# Substitutions in a minibinder against a plasmid replication, integration and excision activator

The target, a plasmid replication, integration and excision activator from Micromonosporaceae: MVPLTLKVPVPFDYVFPAGVLCLGVEAAVDFDRRNEPDSQVRDKETGERVWVVRVLDLDPAAGKFGRTTEVKVKICAPQQPVPPASAVPGYPPAIEFDGLTLTPYVDSQRCKGAGSCKARMAYSLRATSIRPAVVGAAA

The starting design, a 93-residue minibinder: GGGGKKKEEEENRRMTEEFLYFFRFMSFTLLFLLRRIMRRYSARERRRAAARGRRAARRAARRIRRAKSNHERIRIFMRFLRFFQRLLKKYAQ

Here is the predicted structure of the unmutated complex.
Amino acid sequence: MVPLTLKVPVPFDYVFPAGVLCLGVEAAVDFDRRNEPDSQVRDKETGERVWVVRVLDLDPAAGKFGRTTEVKVKICAPQQPVPPASAVPGYPPAIEFDGLTLTPYVDSQRCKGAGSCKARMAYSLRATSIRPAVVGAAA
Amino acid sequence: GGGGKKKEEEENRRMTEEFLYFFRFMSFTLLFLLRRIMRRYSARERRRAAARGRRAARRAARRIRRAKSNHERIRIFMRFLRFFQRLLKKYAQ
């Protein structure tokens, strides 16, 4: 089956109507090269380093993906994105994403064949940058 | 009766609901995008394109609901995504 290359631009408020808190930023590691000095994934089209921003989805109906309220958003950039300072000491900062895109894919990690396949549809999120949350952006 | 059969039917129902959850989210997202890219088109053209997208989504949802395997559900879902990608490309200018 020919791979699907559908990247859907979406507004931040559409995906995260209640906003998100930044839990951290880390390099996306290529599992097969995880023990090598430069194991960070690079975007195949641009060659830029891929970073993972972990966020907590504040939607009261969190878990709409059937797992957890923690969501990962990928950013391709030459340098690690830096989240803003938190407005409340010791509390994760509220952030938003510029240039948010959504890509559907088939998660087939548990597929053993016809009839017993536990594959499911999922989507991945990418953004171009982080910005501080704006009061009233969730409204 | 057959405990294995009952358990298999429950798993199939759960898998179906999972697929339909993401399918509905994705179809709504694609319809939203279609509306935005067609903002400069006539109301008639926008309604016709949206109706075409909605019909395709309803058909795919019915087929996902009736499917007996995840291979079939995946095929239906991917076919819908390819159809909608073509629809978006037709009006993207």
């Amino acid at each position: 089956m020919v791979p699907l290359t559908l990247k859907v631009p979406v507004p931040f408020d559409y995906v995260f109507p209640a906003g998100v808190l930044c839990l951290g930023v880390e390099a996306a590691v290529d599992f097969d090269r995880r023990n090598e000095p430069d194991s960070q994934v690079r975007d195949k089209e641009t060659g830029e380093r891929v970073w993972v921003v972990r966020v907590l989805d504040l939607d009261p109906a969190a878990g709409k993906f059937g797992r957890t309220t923690e969501v990962k958003v990928k950013i391709c950039a030459p340098q690690q994105p830096v989240p803003p300072a938190s407005a409340v000491p010791g509390y994760p900062p509220a952030i938003e994403f510029d240039g948010l895109t959504l890509t559907p894919y088939v998660d087939s990690q548990r597929c053993k064949g016809a009839g017993s396949c536990k594959a499911r549809m999922a989507y991945s999120l990418r953004a171009t940058s982080i910005r501080p949350a704006v009061v009233g952006a969730a409204a | 009766g057959g405990g294995g059969k009952k358990k298999e039917e429950e798993e199939n129902r759960r898998m179906t609901e999972e697929f339909l959850y993401f399918f509905r989210f994705m179809s709504f997202t694609l319809l939203f995008l279609l509306r935005r890219i067609m903002r400069r088109y006539s109301a008639r053209e926008r309604r016709r394109a949206a109706a075409r997208g909605r019909r395709a989504a309803r058909r795919a949802a019915r087929r996902i609901r009736r499917a007996k395997s995840n291979h079939e559900r995946i095929r239906i879902f991917m076919r819908f995504l390819r159809f909608f990608q073509r629809l978006l490309k037709k009006y993207a200018q």

All structures and binding outcomes here are computed predictions, and none comes from an experiment.

The site on the target has a hydrophobic center formed by strand residues L102, P104, V106, M121 and Y123. Beside it lie the target's N-terminal loop, including L4, L6 and V8 to P11, and its helical residues Y14 and V15. A positively charged edge carries target K64, R67, K118 and R120, together with F65. The binder meets this surface with helices 1 and 3. Each variant is made from the best design so far, initially the starting design, and compared with it.

1. L81M brings a large decline in predicted affinity. Binder L81, on helix 3, rests against target L4 and P104. The methionine variant cannot be placed on the target reliably, so there are no new contacts to explain the decline.

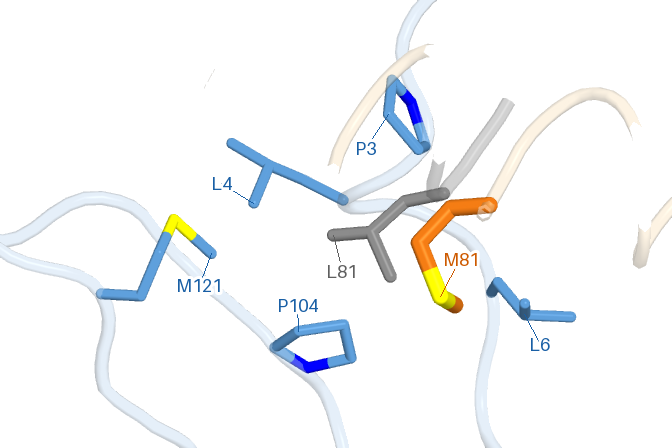
L81M is shown with the old side chain in gray, the new one in orange, and target P3, L4, L6, P104 and M121 in blue. The close-ups each come from a single predicted structure, whose polar contacts are dashed; only those that persist from model to model count as bonds in the text.

2. L81F is computed to bind worse than the starting design. The phenylalanine keeps the contacts with target L4 and P104 and also reaches L6. Added contact need not mean better fit, and the rigid ring may be too bulky for this space.

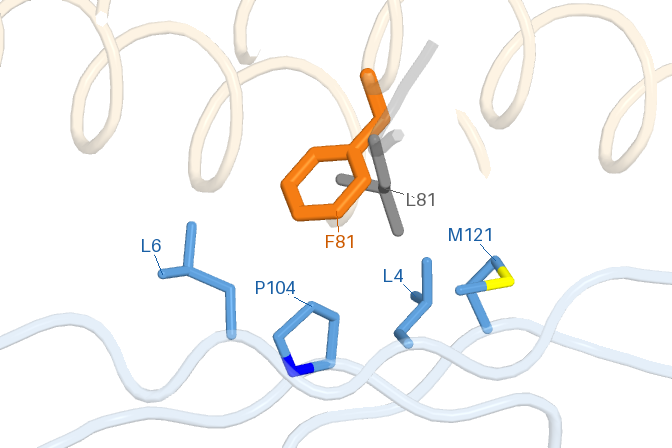
L81F is shown among target L4, L6, P104 and M121.

3. With R36M, modelled binding comes out weaker. Binder R36, on helix 1, only grazes target P11, and the methionine makes no lasting contact with the target. So small a change in contacts does not explain the result.

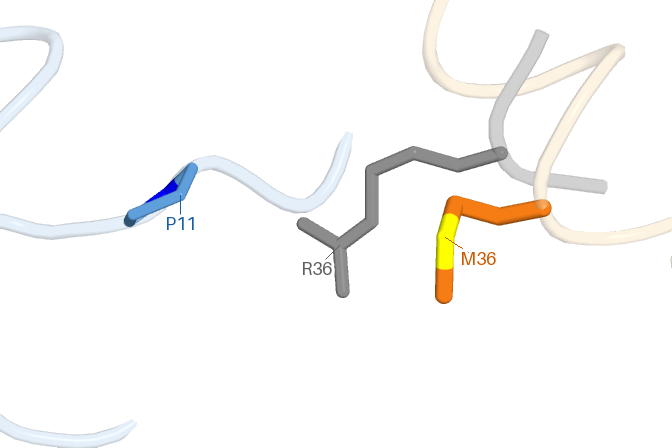
R36M is shown with target P11.

4. The L81V variant is expected to bind less avidly than the starting design. Valine loses the leucine's contacts with target L4 and P104, probably because it is too short, and binder L33 loses target P9. Taken with methionine and phenylalanine, this suggests that position 81 depends on leucine's shape as well as its hydrophobicity.

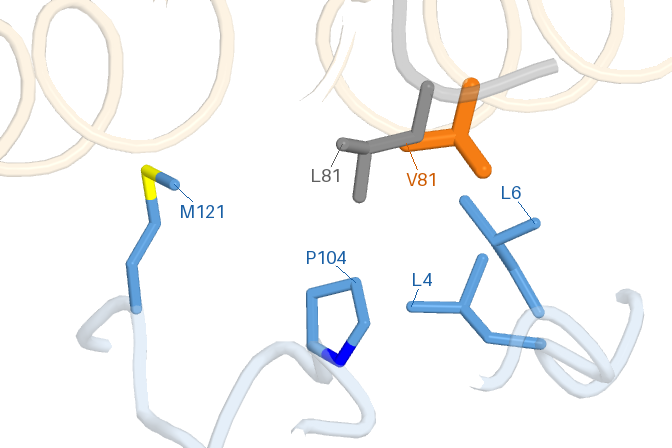
L81V is shown with target L4, L6, P104 and M121.

5. With F28R, the binder is predicted to rank above the starting design. Binder F28, on helix 1, lies against target Y14, whereas the arginine only brushes it. Elsewhere, binder E18 gains a salt bridge to target R67 and binder F77 meets target V106, while binder F22 and L33 lose target Y123 and P9, respectively. The benefit may therefore be indirect. F28R is carried forward.

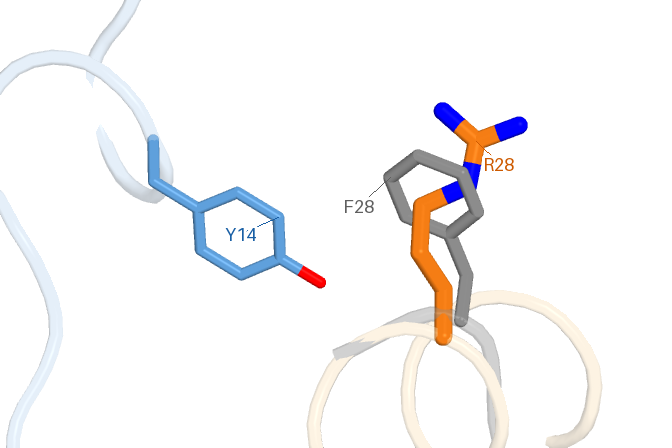
F28R is shown beside target Y14.

6. F22D leaves predicted affinity about where it is in the best design so far. Binder F22, on helix 1, contacts target R67 and M121. The aspartate still touches target M121 and forms salt bridges with R67 and R120. Here, where the hydrophobic center meets the basic edge, charge pairing plausibly compensates for the lost ring. F22 stays.

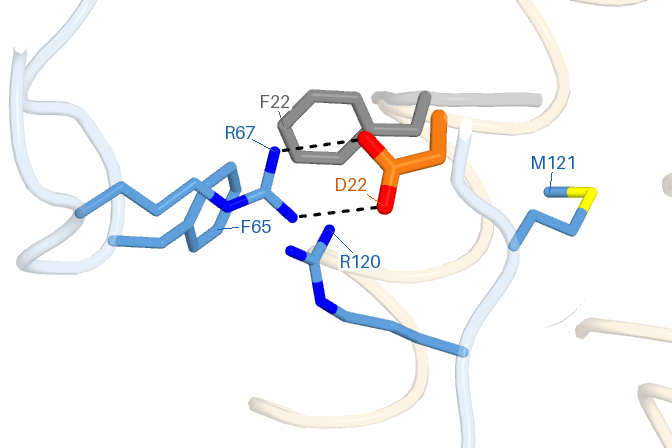
F22D is shown with target F65, R67, R120 and M121.

7. Y21D with R82V is computed to be roughly equivalent to the best design so far. On helix 1, binder Y21 lies against target K64 and F65, and the aspartate keeps only F65. On helix 3, binder R82 skims target M1 and L4, while the valine has no stable partner. Binder E18 loses its salt bridge to target R67, but binder F22 gains target A122 and Y123, so losses and gains may cancel. Neither substitution is kept.

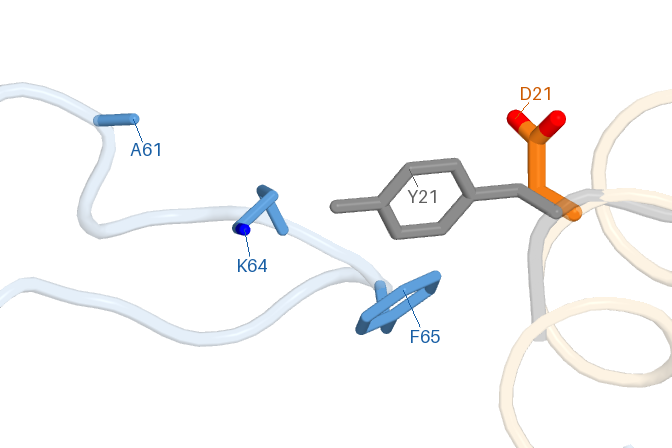
Y21D is shown with target A61, K64 and F65.

8. With N70S, predicted binding is weaker. Binder N70, on helix 3, forms hydrogen bonds to the backbone of target loop residues C117 and A119. The shorter serine holds C117 but loses A119, a plausible cause of the decline. Binder F19 and F77 also lose target R120 and V106, respectively.

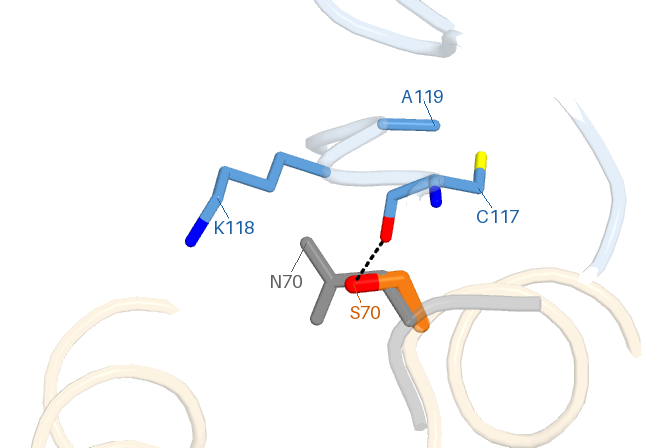
N70S is shown with target C117, K118 and A119.

9. The T29V variant is expected to bind more avidly than the best design so far. Binder T29, on helix 1, touches target V8 and Y14 and hydrogen-bonds to Y14. Valine, which has a methyl in place of the hydroxyl, gives up Y14 and sits against target V8 and V10. A nonpolar group probably suits these neighbors better, since a buried hydroxyl must repay the cost of leaving water. T29V is carried forward.

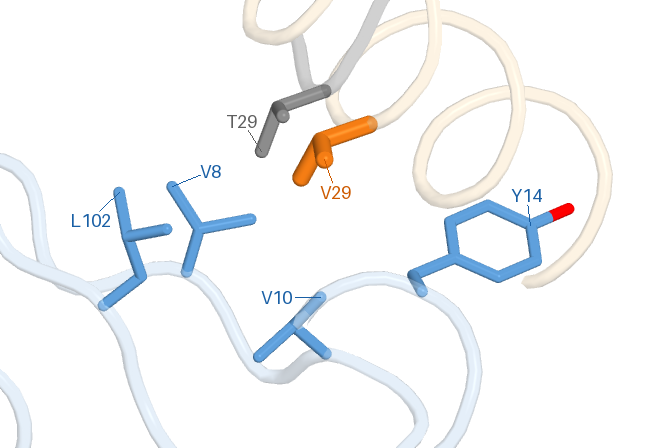
T29V is shown among target V8, V10, Y14 and L102.

10. F25W with N70F causes a steep fall in predicted affinity. Binder F25, on helix 1, nestles among target V15, L102 and Y123, and binder N70 bonds to the backbone of target A119. The variant yields no dependable model of the complex. Tryptophan may crowd its site, and a phenylalanine side chain cannot make the hydrogen bond, but the two effects cannot be separated.

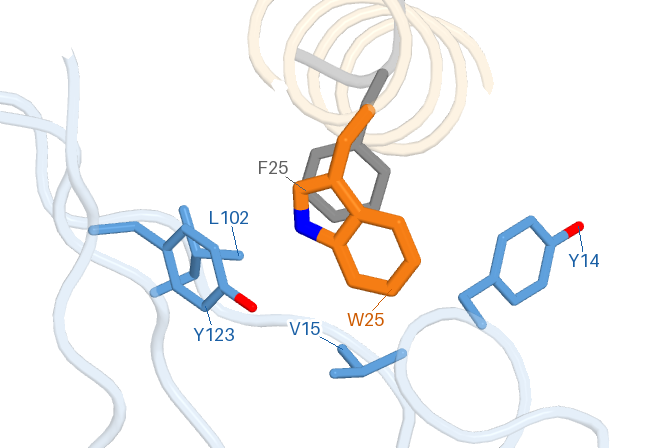
F25W is shown with target Y14, V15, L102 and Y123.

11. F22M with N70Q is computed to bind far worse than the best design so far. The methionine keeps target M121 and Y123 and exchanges A122 for R67, while the glutamine preserves the bond to target A119. Binder I74 and M78 both lose target M121, which could reflect a shift of helix 3. The contacts do not show which substitution is responsible, or why the loss is so large.

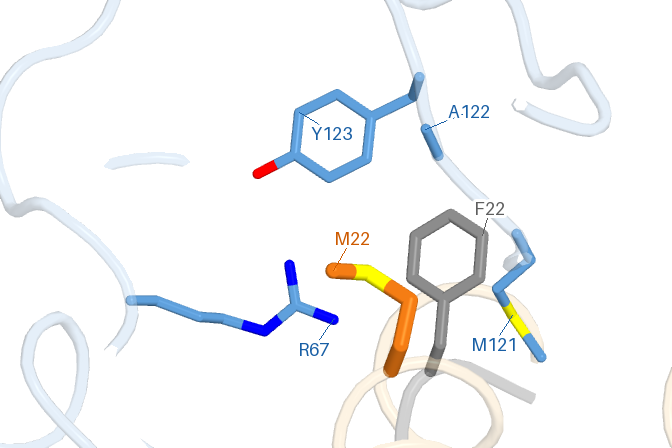
F22M is shown with target R67, M121, A122 and Y123.

12. With F32W and L33N, the binder is predicted to rank above the best design so far. Both positions lie on helix 1, facing the target's N-terminal loop. The larger tryptophan keeps the phenylalanine's contacts with target P11 and Y14 and adds P9. The asparagine trades the leucine's packing against target V8 and P9 for a hydrogen bond to the P9 backbone. Either change could contribute, and both are carried forward.

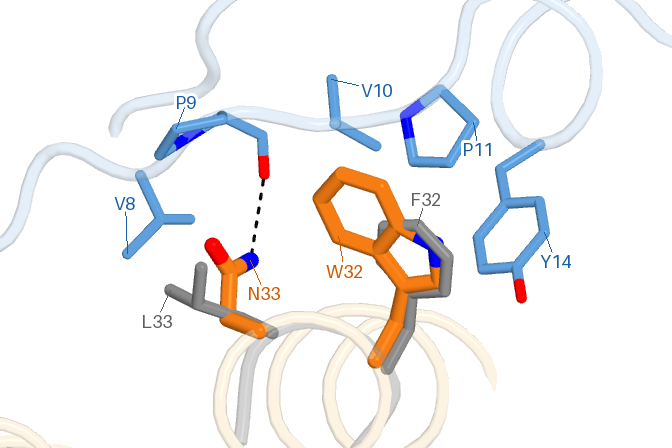
F32W and L33N are shown with target V8, P9, V10, P11 and Y14.

13. V29M with M78V lowers predicted affinity. Binder M29 touches target V8 as well as V10. On helix 3, however, binder M78 spans target L4, V106 and M121, whereas the valine scarcely reaches target M1 and V106. That lost packing is a reasonable explanation, although the longer side chain at position 29 may also carry a cost.

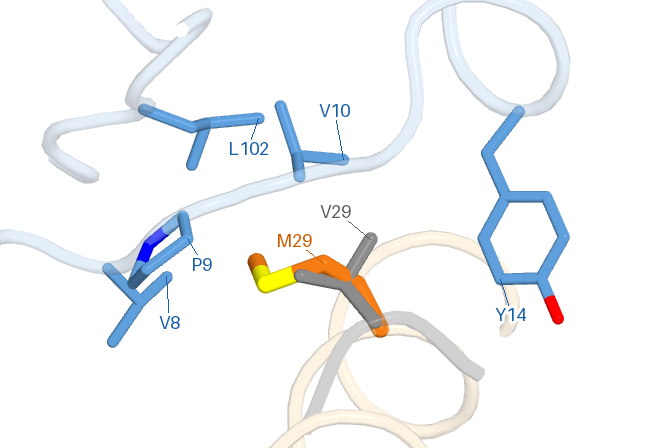
V29M is shown with target V8, P9, V10, Y14 and L102.

14. N33I is computed to bind far worse than the best design so far. Isoleucine lies against target V8 and P9, but its side chain cannot hydrogen-bond to the P9 backbone. Binder W32 also loses target P9, and binder E18 its salt bridge to target R67. This single substitution suggests that, with W32 alongside, the hydrogen bond is worth more than nonpolar contact, though isoleucine's branched shape may also fit poorly.

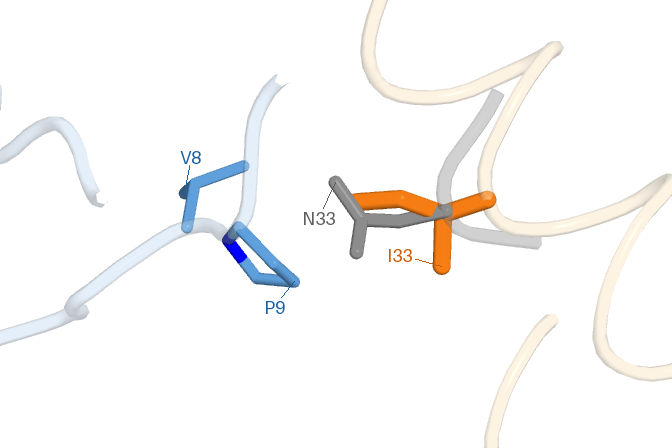
N33I is shown beside target V8 and P9.

15. With F22D, now made in a design that includes V29, W32 and N33, modelled binding comes out about equal to the best design so far. Binder F22 contacts target M121, A122 and Y123. The aspartate forms a salt bridge with target R67 and engages Y123 through packing and a backbone hydrogen bond. Polar interactions again appear to make up for the ring, and F22 stays.

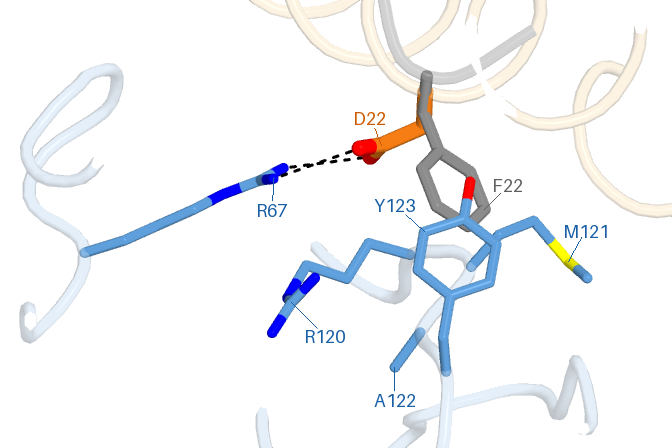
F22D is shown with target R67, R120, M121, A122 and Y123.

16. The variant with S27L and N70S is expected to bind about as well as the best design so far. Binder position 27, on helix 1, makes no persistent target contact as either residue. S70 here keeps the asparagine's bond to the backbone of target A119, the bond lost in variant 8. This may explain the different outcome, though an effect of S27L cannot be excluded. Neither substitution is kept.

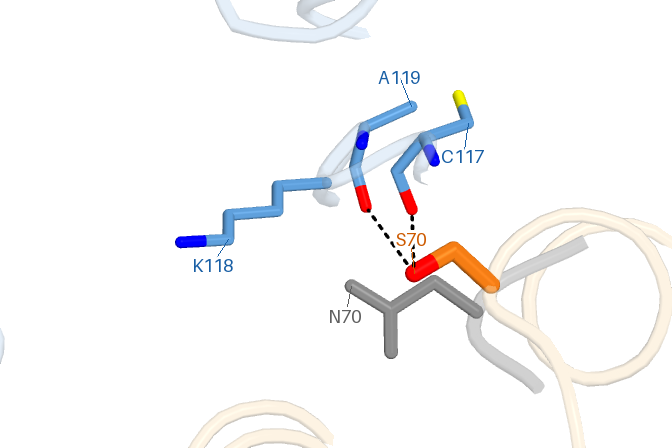
N70S is shown beside target C117, K118 and A119.

17. With F25L and N33L, the binder is predicted to rank below the best design so far. Binder F25 contacts target Y14, V15, L102 and Y123, and the smaller leucine retains only Y14 and Y123. Binder L33 touches target P9 without the hydrogen bond. Either loss could account for the decline.

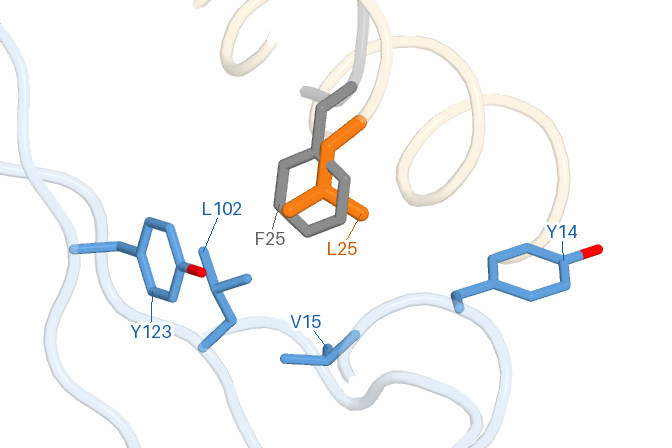
F25L is shown among target Y14, V15, L102 and Y123.

The best design overall is variant 12, which carries F28R, T29V, F32W and L33N. Its interface is modelled with confidence, and it is predicted to bind far better than the starting design.

Its sequence: GGGGKKKEEEENRRMTEEFLYFFRFMSRVLLWNLRRIMRRYSARERRRAAARGRRAARRAARRIRRAKSNHERIRIFMRFLRFFQRLLKKYAQ

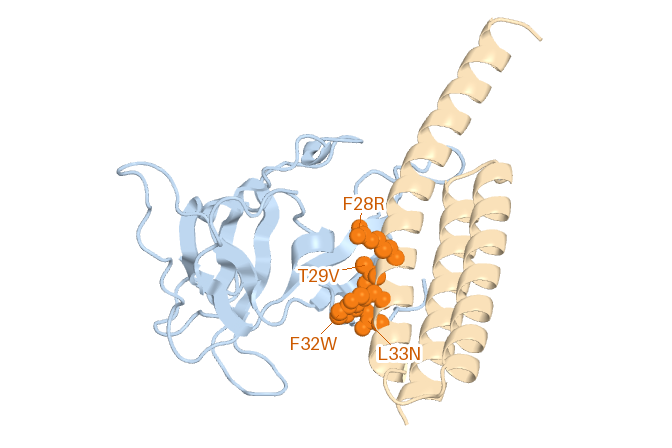
The final complex is shown with the target in pale blue, the binder in pale orange, and the side chains that differ from the start as orange spheres.

For this target, the predictions favor a closely fitted hydrophobic center with hydrogen bonds to the loop backbones around it. In the center, they favor leucine at binder position 81 over methionine, phenylalanine or valine, and valine over threonine at 29. Binder F25 and M78 also seem worth keeping, although each is changed only in paired substitutions. Along the target's N-terminal loop and Y14, the preferred binder residues are arginine at 28 and tryptophan at 32 together with asparagine at 33. Binder position 70 appears to need a small polar side chain that reaches the backbone of target A119.

At the basic edge, binder E11 pairs with target K118 and binder E18 with target R67 and R120, while position 22 accepts phenylalanine or aspartate. The predictions argue against aliphatic residues at 33 beside W32, against methionine at 36, and strongly against the combinations F25W with N70F and F22M with N70Q.